# Mutating a minibinder against a ubiquinone biosynthesis O-methyltransferase

The starting design was a 68-residue minibinder whose second helix lay along its target, a ubiquinone biosynthesis O-methyltransferase from Burkholderiales. All structures and binding changes described here were computed, not measured in the lab.

Target sequence: MNDTVSTDAAWRQLHEAATAPYKKAGNFAWHFARGKLGRDPVFRGLIERGLIGERRRVVDIGCGQGLFASLLSAMAGMQAQPGRWPAAWAATPAAAEYTGIELMPKDVARAKASIGHLEPAPRFVCEDMCKAAMPACDLVVILDVLHYVDHAAQEGVLRRVHGALQPGGRLLLRVGDAASRRGFAISQWVDRTVTRIRGHRVSPTWGRSLSEWTALLQGLGFSPVQGIPMSAGTPFANVLLVADRAKESSSS

Starting design: TAFVLSLDEEKLLNDLLAIVEIASGGSEELKKIGTSMVDTFPWRFGEFKRKLYYTLYREEEKEEKEKN

Computed backbone of the complex, before any changes:
């Protein structure tokens, strides 16, 4: 009988396993993967809070170089090994269908080069989220990309997300930008850089308050909708919204 | 968006590490401090690059619509 490993030890193993494939895409891609996975609280938080559950058909909007797909694969690998998955963590599926949608071609190329070999193979689509087809799914993840489009486009994306999710499916939406300590500094430098390149100031991001995000999601047919603060120094601007599409009643 | 895609992030990272080596001047303490600061660079610069690309993409899209 194997003993269950501590959560800190399990997390370190996940971090190593999920980031190692990015060495094939170069030092920058690998260091980015290690930094993002290790320092962004959302990834460990999704696991510890059991927010993925039994969901196995994933759409990742704004997936970057595919780090969430790599994390899901590493989690499956650890659960297949006796005693490696902490008792405190909810089980997740041994295999997941994954579609990543990403606008930046360089990130899509890095994702394919690094983790395209996984089984089942993740799919990566270099496309604008406002236009991309969304396959039927039970989990949608949107981390930090929705604020780049206007409020009407935001509603359009979220309506399509609701339509793609099965009953009982879940949207994990992180809203955060310039109000976070890290996001604030980055956004200021982006604004200055764009101003210098274009010769004039450009439009800011399209934020909403937590209550406005919640009301929007509820109006589109999500229930319940819960906010989980991602509270490392910037609680108001960096919130994970957990929004479920209600299950349909079973007849029997 | 062509500008962001042209950035040579590998060269940037390697150049920063080379600068840390030169600037530390043989001091292991300064080298550790400098290396630690640069080790977070790919994460921070990657986030900056992503925001910059998305922002420029949407501004270019808006300008195309205004011309039509």
């Amino acid at each position: 009988m194997n003993d269950t490993v501590s959560t800190d030890a399990a997390w370190r193993q996940l971090h190593e396993a999920a980031t190692a494939p990015y060495k094939k895409a170069g030092n920058f891609a690998w260091h980015f993967a290690r930094g993002k996975l290790g320092r962004d609280p959302v990834f460990r938080g999704l696991i510890e809070r059991g927010l993925i559950g039994e969901r196995r058909r994933v759409v990742d909007i704004g997936c970057g170089q595919g780090l969430f797909a790599s994390l899901l694969s590493a989690m499956a690998g650890m659960q297949a090994q006796p005693g490696r998955w902490p008792a405190a963590w909810a089980a997740t599926p041994a295999a997941a269908e994954y579609t990543g949608i990403e606008l930046m071609p360089k990130d899509v190329a890095r994702a394919k080069a690094s983790i395209g070999h996984l089984e089942p193979a993740p799919r990566f689509v270099c496309e604008d989220m406002c236009k991309a087809a969304m396959p039927a799914c039970d989990l949608v993840v949107i981390l930090d990309v929705l604020h780049y489009v206007d409020h009407a486009a935001q509603e359009g994306v979220l309506r399509r997300v609701h339509g793609a999710l099965q009953p009982g499916g879940r949207l994990l939406l992180r809203v955060g930008d310039a109000a976070s300590r890290r996001g604030f500094a980055i956004s200021q430098w982006v604004d200055r850089t764009v101003t210098r390149i274009r010769g004039h100031r450009v439009s800011p991001t399209w934020g909403r308050s937590l209550s406005e995000w919640t009301a929007l999601l509820q109006g589109l047919g999500f229930s319940p909708v819960q906010g989980i603060p991602m509270s490392a120094g910037t609680p108001f601007a960096n919130v994970l919204l957990v929004a479920d599409r209600a299950k349909e009643s079973s007849s029997s | 968006t062509a500008f962001v895609l042209s950035l040579d992030e590998e060269k940037l990272l390697n150049d920063l590490l080379a600068i840390v080596e030169i600037a530390s001047g043989g001091s292991e303490e300064l080298k550790k401090i400098g290396t630690s600061m640069v080790d977070t660079f790919p994460w921070r610069f990657g986030e900056f690059k992503r925001k910059l690309y998305y922002t420029l993409y949407r501004e270019e899209e808006k300008e195309e619509k205004e011309k039509n």

Along helix 2, binder E47, R50 and R58 formed salt bridges with target K36, E102 and D128, respectively, while binder Y53, Y54 and Y57 gathered around target L103. Helix 1 added a smaller patch around target N27 and F28. Each candidate was made from, and compared with, the best design so far, called the current lead.

## F48V and R50I

In helix 2, binder F48 rested against target I186, W189 and V190. Binder R50, besides pairing with target E102, touched M104 and hydrogen-bonded to the G62 backbone.

The variant's predicted affinity decreased sharply, and the starting design remained the current lead. The candidate could not be placed reliably on the target. Losing the arginine's polar bonds, the aromatic ring or both may have been responsible.

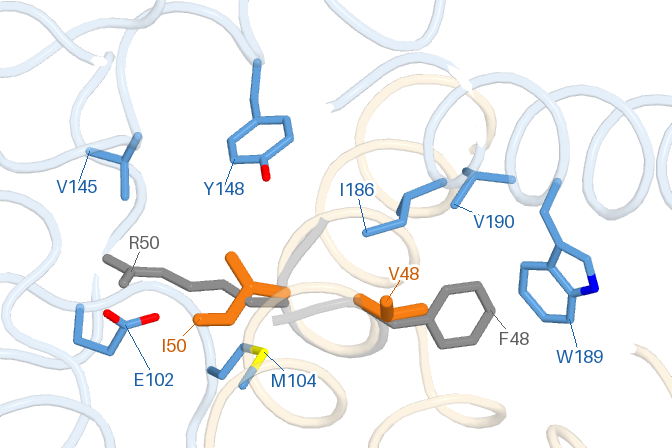
R50I and F48V, with old side chains in gray, new ones in orange and target residues, including E102, M104 and W189, in blue. In every panel, a dashed line is a polar contact in that particular model; the text counts only contacts that most of the models share.

## P42L and K51S

Binder P42, in helix 2, touched target F28, H31 and F32. Farther along, K51 hydrogen-bonded to target Y148 and lay against I186.

These mutations probably left the binder binding more tightly, according to the prediction, and both were carried forward. The pose shifted: L42 met target F28 and H31, S51 kept the bond to Y148, and binder D39 engaged target H31 and R34, while the binder's opening loop released target P105 and K106. Replacing proline may have relaxed the helix, although the two mutations' effects could not be separated.

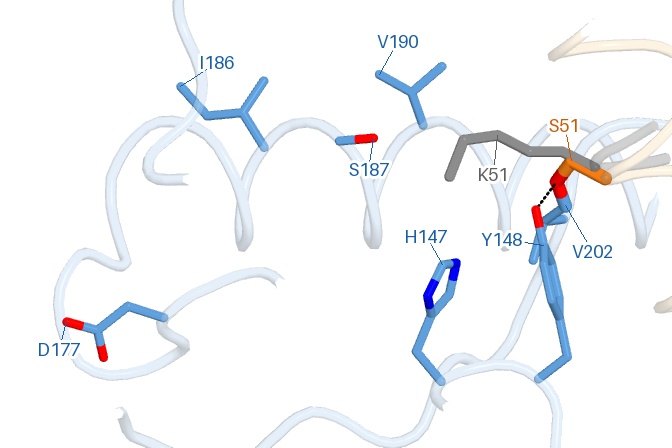
K51S with target residues including Y148, I186 and V190.

## L7I and K49L

In the current lead, neither binder L7, in the opening loop, nor K49, in helix 2, touched the target consistently.

In this binder, the pair did not appreciably alter predicted binding and was not kept. I7 made a backbone hydrogen bond to target K106 and its loop neighbours regained contacts, but binder F45 lost target F28. L49 found no partner. The gains and losses may have cancelled.

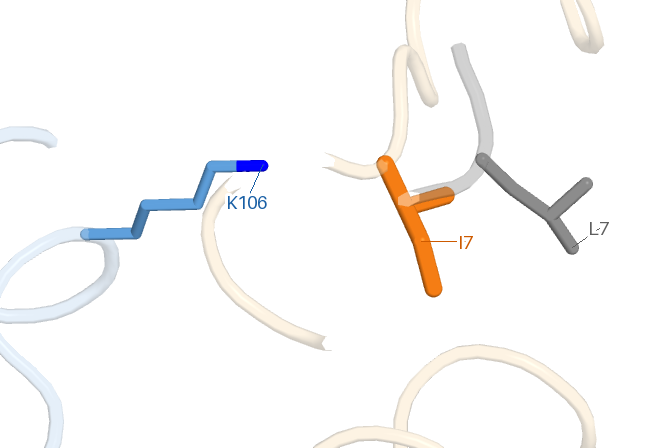
L7I beside target K106.

## D39N and E61K

On helix 2, binder D39 hydrogen-bonded to target H31 and formed a salt bridge with R34. Binder E61 paired with target K131 but sat near the like charge of D128.

Computed affinity after these mutations was essentially unchanged, so the current lead stood. N39 kept the hydrogen bond without the salt bridge, and K61 now faced the positive target K131. Neither original charge pair seemed essential.

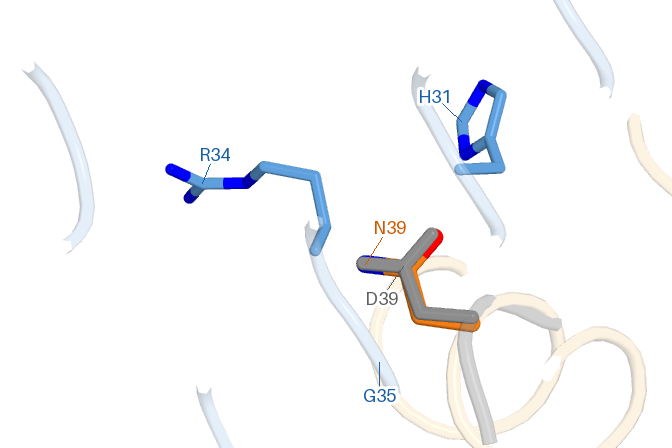
D39N with target H31, R34 and G35.

## R50L and R58F

Both helix 2 arginines had acidic partners: R50 paired with target E102, and R58 paired with target D128 while touching V149.

There was reason to expect much weaker binding, and the candidate was dropped. L50 only grazed target E102 and M104, whereas F58 spread across a patch including target L103, M129 and Y148. The added nonpolar contact apparently could not replace the lost polar bonds.

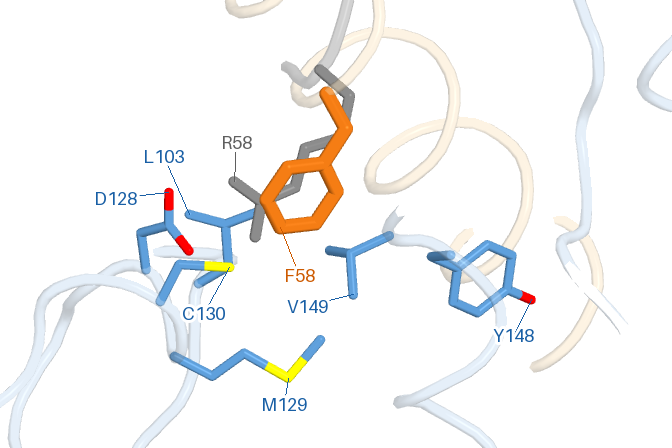
R58F with target residues including D128, M129 and V149.

## L52F and Y53P

Binder L52 had no lasting target contact, while its helix 2 neighbour Y53 covered target L103, M104 and P105.

The modelled interaction suffered badly, and neither mutation was kept. F52 gained no partner. P53 still reached target L103 and M104, but binder S51 and Y54 lost their hydrogen bonds to target Y148 and E102. Proline lacks the amide hydrogen that a helix uses, so it plausibly distorted this stretch.

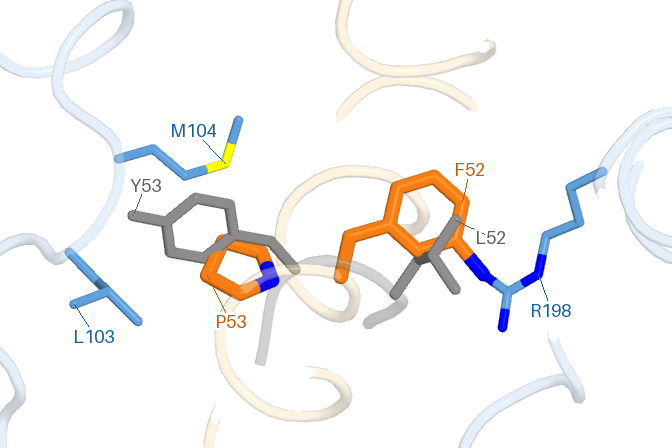
Y53P and L52F near target L103, M104 and R198, with the old binder laid onto the new pose.

## T40I and R58K

In helix 2, binder T40 only brushed target R39, while R58 met target D128 and V149.

The variant's predicted affinity was maintained, leaving the current lead in place. I40 settled against target R39, and K58 preserved both the salt bridge and the V149 contact. Lysine's positive charge therefore seemed an adequate substitute for arginine's.

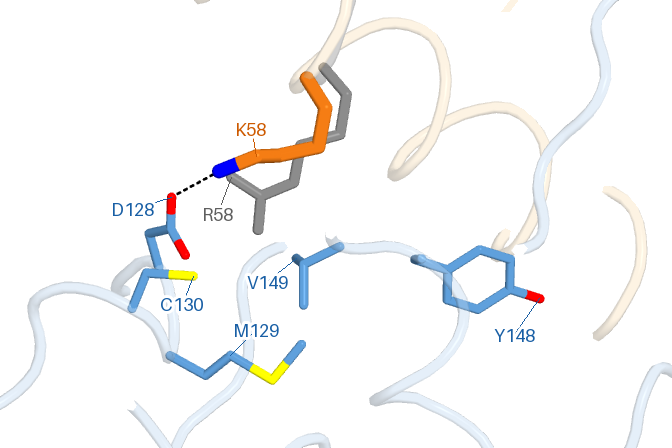
R58K with target residues including D128, Y148 and V149.

## T1V and F45P

Binder T1, at the tip of the opening loop, made glancing contact with target R198. F45, in helix 2, leaned on target F28.

By the prediction, these mutations probably left the binder binding far less tightly, and they were discarded. No dependable bound arrangement emerged. F45P was the likelier cause, since it both removed an aromatic contact and put proline inside a helix, but it was not tested alone.

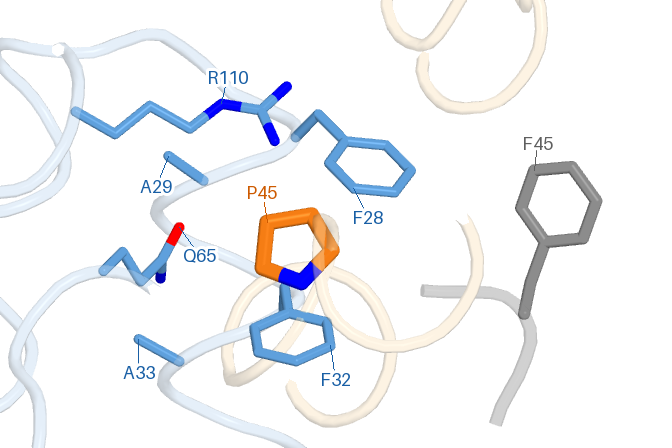
F45P near target F28 and F32, with the variant laid onto the earlier design's pose.

## R44A and Y54F

Binder R44, in helix 2, scarcely reached target T234. On the same helix, Y54 hydrogen-bonded to target E102 and nestled among L103, M104, V145 and Y148.

In this binder, the mutations made little difference to computed binding and were not adopted. A44 had no steady partner. F54 lost the hydrogen bond and target V145 but kept its other contacts, and binder R50 gained a salt bridge to target D107. The tyrosine hydroxyl appeared dispensable.

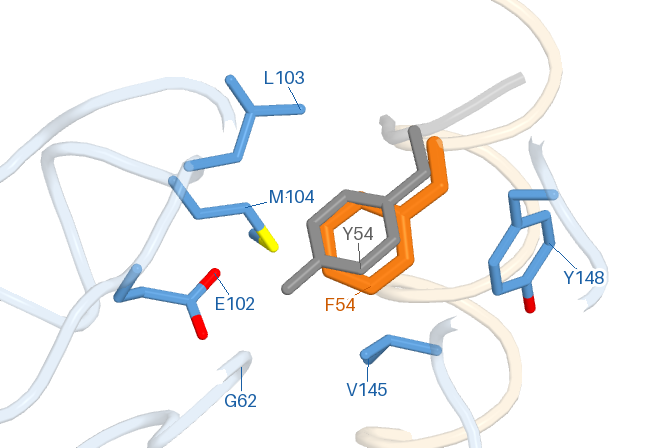
Y54F with target residues including E102, L103 and Y148.

## A2H and L52T

Neither binder A2, in the opening loop, nor L52, in helix 2, had a stable target contact.

Predicted affinity after these mutations improved, and the candidate became the current lead. H2 lightly touched target T195 and R198, T52 remained without a partner, and binder Y54 added packing against target E102. These small contact changes did not explain the gain.

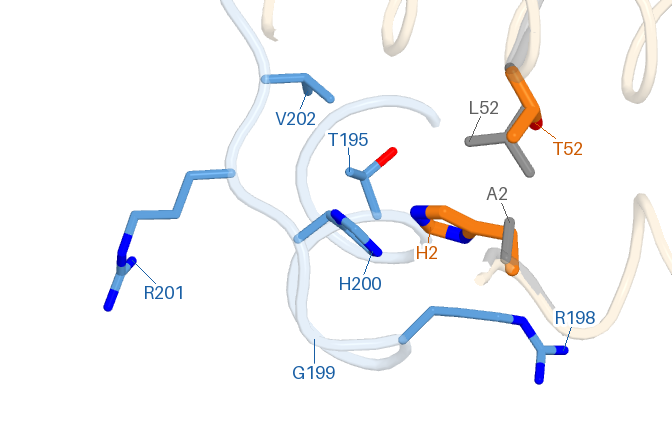
A2H and L52T with target residues including T195, R198 and H200.

## W43D and R50Y

Binder W43, in helix 2, lay across target F32, G35, K36, R39 and D40. Binder R50 still held target E102 and the G62 backbone.

The pair was expected to make binding much weaker and was rejected. In a shifted pose, D43 formed a salt bridge with target R39, while Y50 touched target E102, M104 and Y148 and hydrogen-bonded to D107. These contacts apparently could not make up for the combined loss of tryptophan's broad surface and arginine's charge.

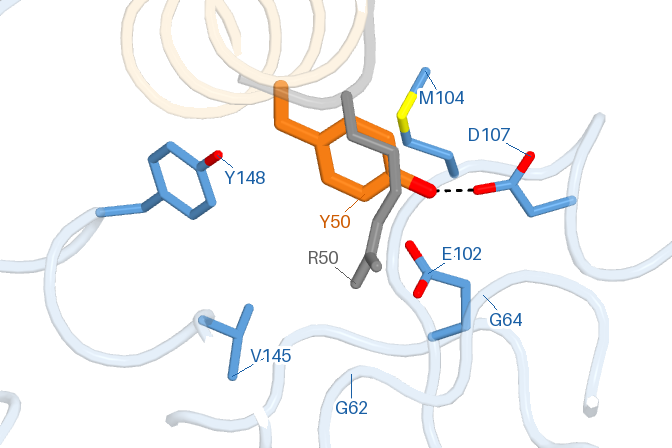
R50Y with target residues including E102, M104, D107 and Y148.

## G46P and E47K

Within helix 2, binder G46 skimmed target F28 and F32, and E47 touched target F32 and paired with K36.

The predicted interaction suffered severely, so the current lead stayed. With no trustworthy pose, new contacts could not be read. Proline may have disrupted the helix, lysine may have repelled target K36, or both.

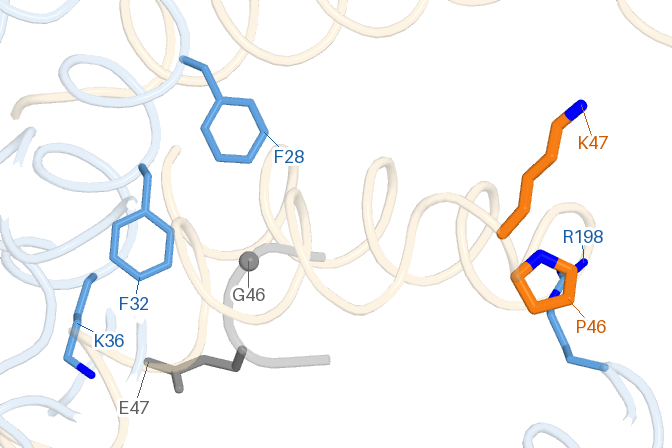
E47K and G46P near target F28, F32 and K36, with the variant laid onto the earlier design's pose.

## L7I and L13A

Binder L7, in the loop, had no steady partner, while L13, in helix 1, touched target N27, F28 and H31.

The variant's predicted affinity increased, and both mutations were carried forward. I7 made no lasting contact, A13 still met target N27 and F28, and binder L17 now reached N27 too. Elsewhere, binder Y57 gained a hydrogen bond to target D128. The smaller alanine may have let helix 1 settle better. L7I had brought no gain alongside K49L, which pointed toward L13A without isolating it.

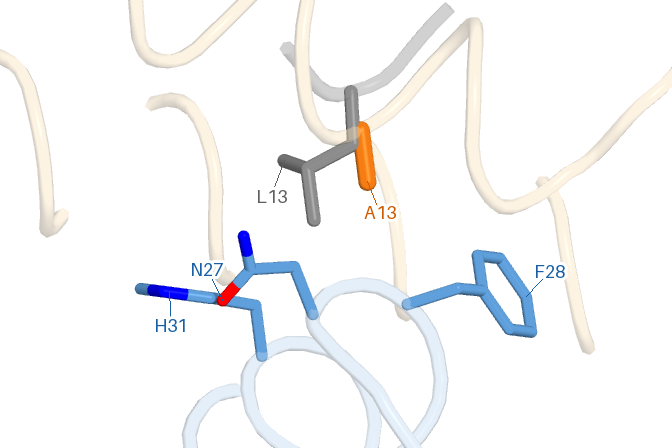
L13A with target N27, F28 and H31.

## H2A and R50K

Binder H2, in the loop, now touched and hydrogen-bonded to target H200. R50, in helix 2, engaged target G62, E102 and M104.

The modelled binder probably bound about as tightly as before, and the candidate was set aside. A2 lost target H200, and K50 retained only M104. That particular salt bridge to E102 thus seemed unnecessary. Because candidates with isoleucine, leucine or tyrosine here had all fared poorly, positive charge near this acidic patch may have mattered more than exact geometry.

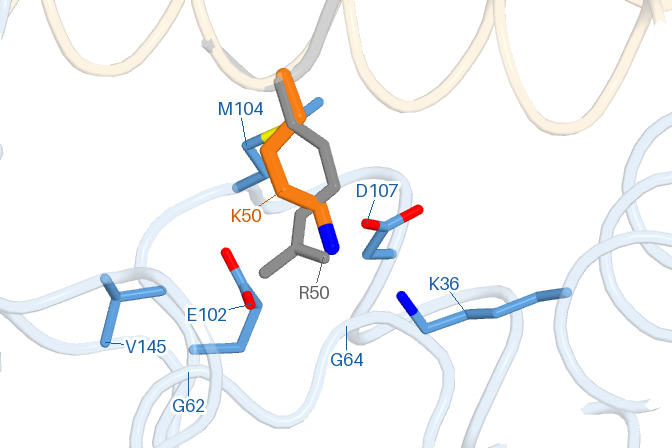
R50K with target residues including G62, E102, M104 and D107.

## L42F and Y57R

On helix 2, binder L42 touched target F28, while Y57 lay against target L103 and hydrogen-bonded to D128.

In this binder, the pair reduced predicted binding and was not kept. F42 added contact with target H31, whereas R57 kept L103 but lost D128 despite its complementary charge. Tyrosine may have fitted that surface better, though a cost from the bulkier F42 could not be excluded.

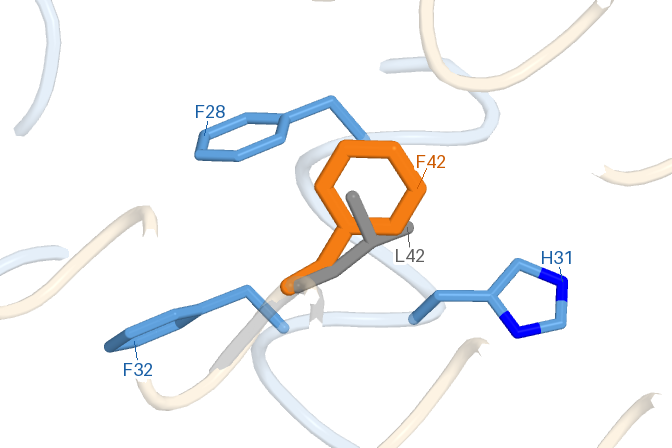
L42F with target F28, H31 and F32.

## H2N and Y54V

Binder H2 linked the loop to target H200, and Y54, in helix 2, contacted target E102, L103, V145 and Y148.

Computed affinity after these mutations was about the same, and the current lead was retained. N2 hydrogen-bonded to the backbone of target R198, and V54 still touched target L103 and Y148. As with phenylalanine, nonpolar contact with those residues seemed sufficient at position 54.

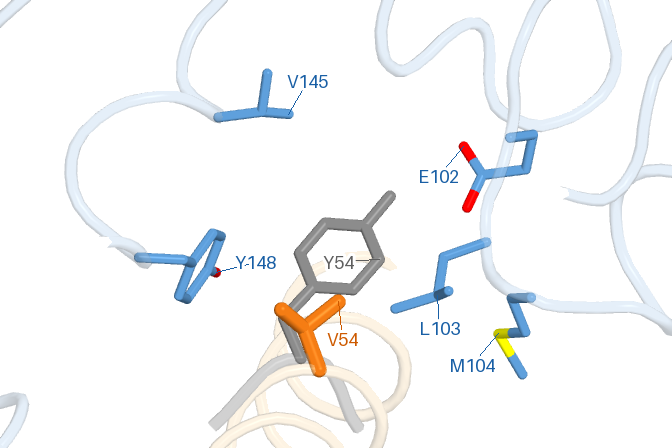
Y54V with target residues including E102, L103 and Y148.

## H2A and D39E

Binder H2 sat against target H200, while D39, in helix 2, bonded to target H31 and R34.

There was reason to expect neither stronger nor weaker binding, so the mutations were left behind. A2 again had no partner, and E39 preserved the hydrogen bond and salt bridge. This site apparently had room for a longer acid, and the histidine contact seemed to contribute little.

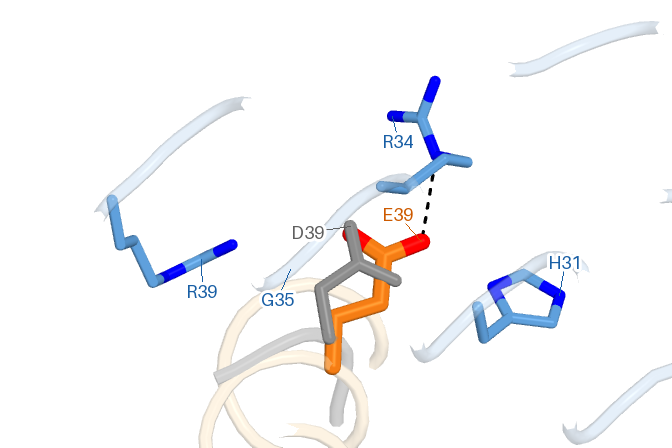
D39E with target H31, R34, G35 and R39.

## H2E and F48N

The loop's H2 contacted target H200, and binder F48, in helix 2, by now touched only target V194.

The predicted interaction was largely unaffected, and the current lead held. Neither new side chain kept a steady contact, although binder R44 gained a hydrogen bond to the backbone of target A232. The ring at position 48 looked dispensable in this pose, suggesting that R50I, rather than F48V, drove the first candidate's loss, albeit in a different pose.

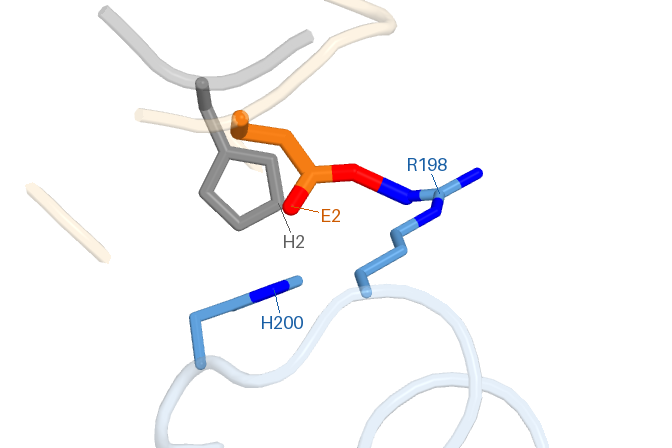
H2E with target R198 and H200.

## The final design and what the target wants

The best design came from the L7I and L13A candidate. It carried A2H, L7I, L13A, P42L, K51S and L52T, had a confidently modelled interface and was predicted to bind far better than the start.

Final design: THFVLSIDEEKLANDLLAIVEIASGGSEELKKIGTSMVDTFLWRFGEFKRSTYYTLYREEEKEEKEKN

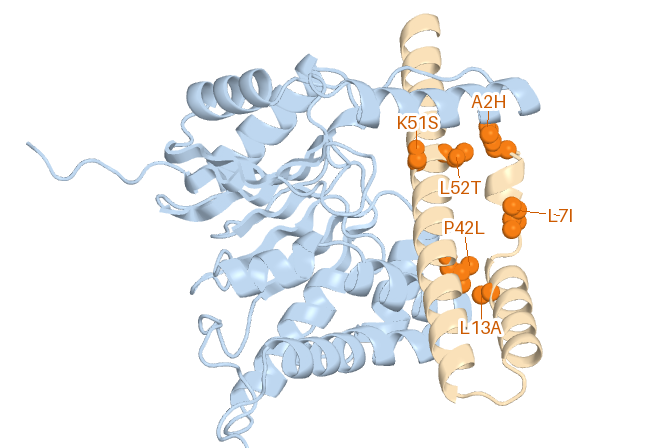
The final complex, with the target in pale blue, the binder in pale orange and side chains that differ from the start as orange spheres.

The predictions favored an unbroken helix 2 combining charged and aromatic side chains. They favored arginine or lysine at binder positions 50 and 58, near target E102 and D128, and an acid at 47 opposite target K36. They also supported keeping binder W43 against the target's F32 to D40 stretch, F45 on target F28, and Y53 and Y57 around target L103. Because mutations came in pairs, these assignments remained inferences.

Predicted gains came with leucine at binder position 42 plus serine at 51, and with the pairs containing threonine at 52 and a small alanine at 13, the latter facing target N27 and F28. Binder positions 2, 39 and 54 accepted several side chains, although all those tried at 54 kept nonpolar contact with target L103 and Y148. The predictions argued against proline at binder positions 45, 46 or 53, an uncharged residue at 50, charge reversal at 47, and trading the aromatics at 43 or 57 for charged side chains.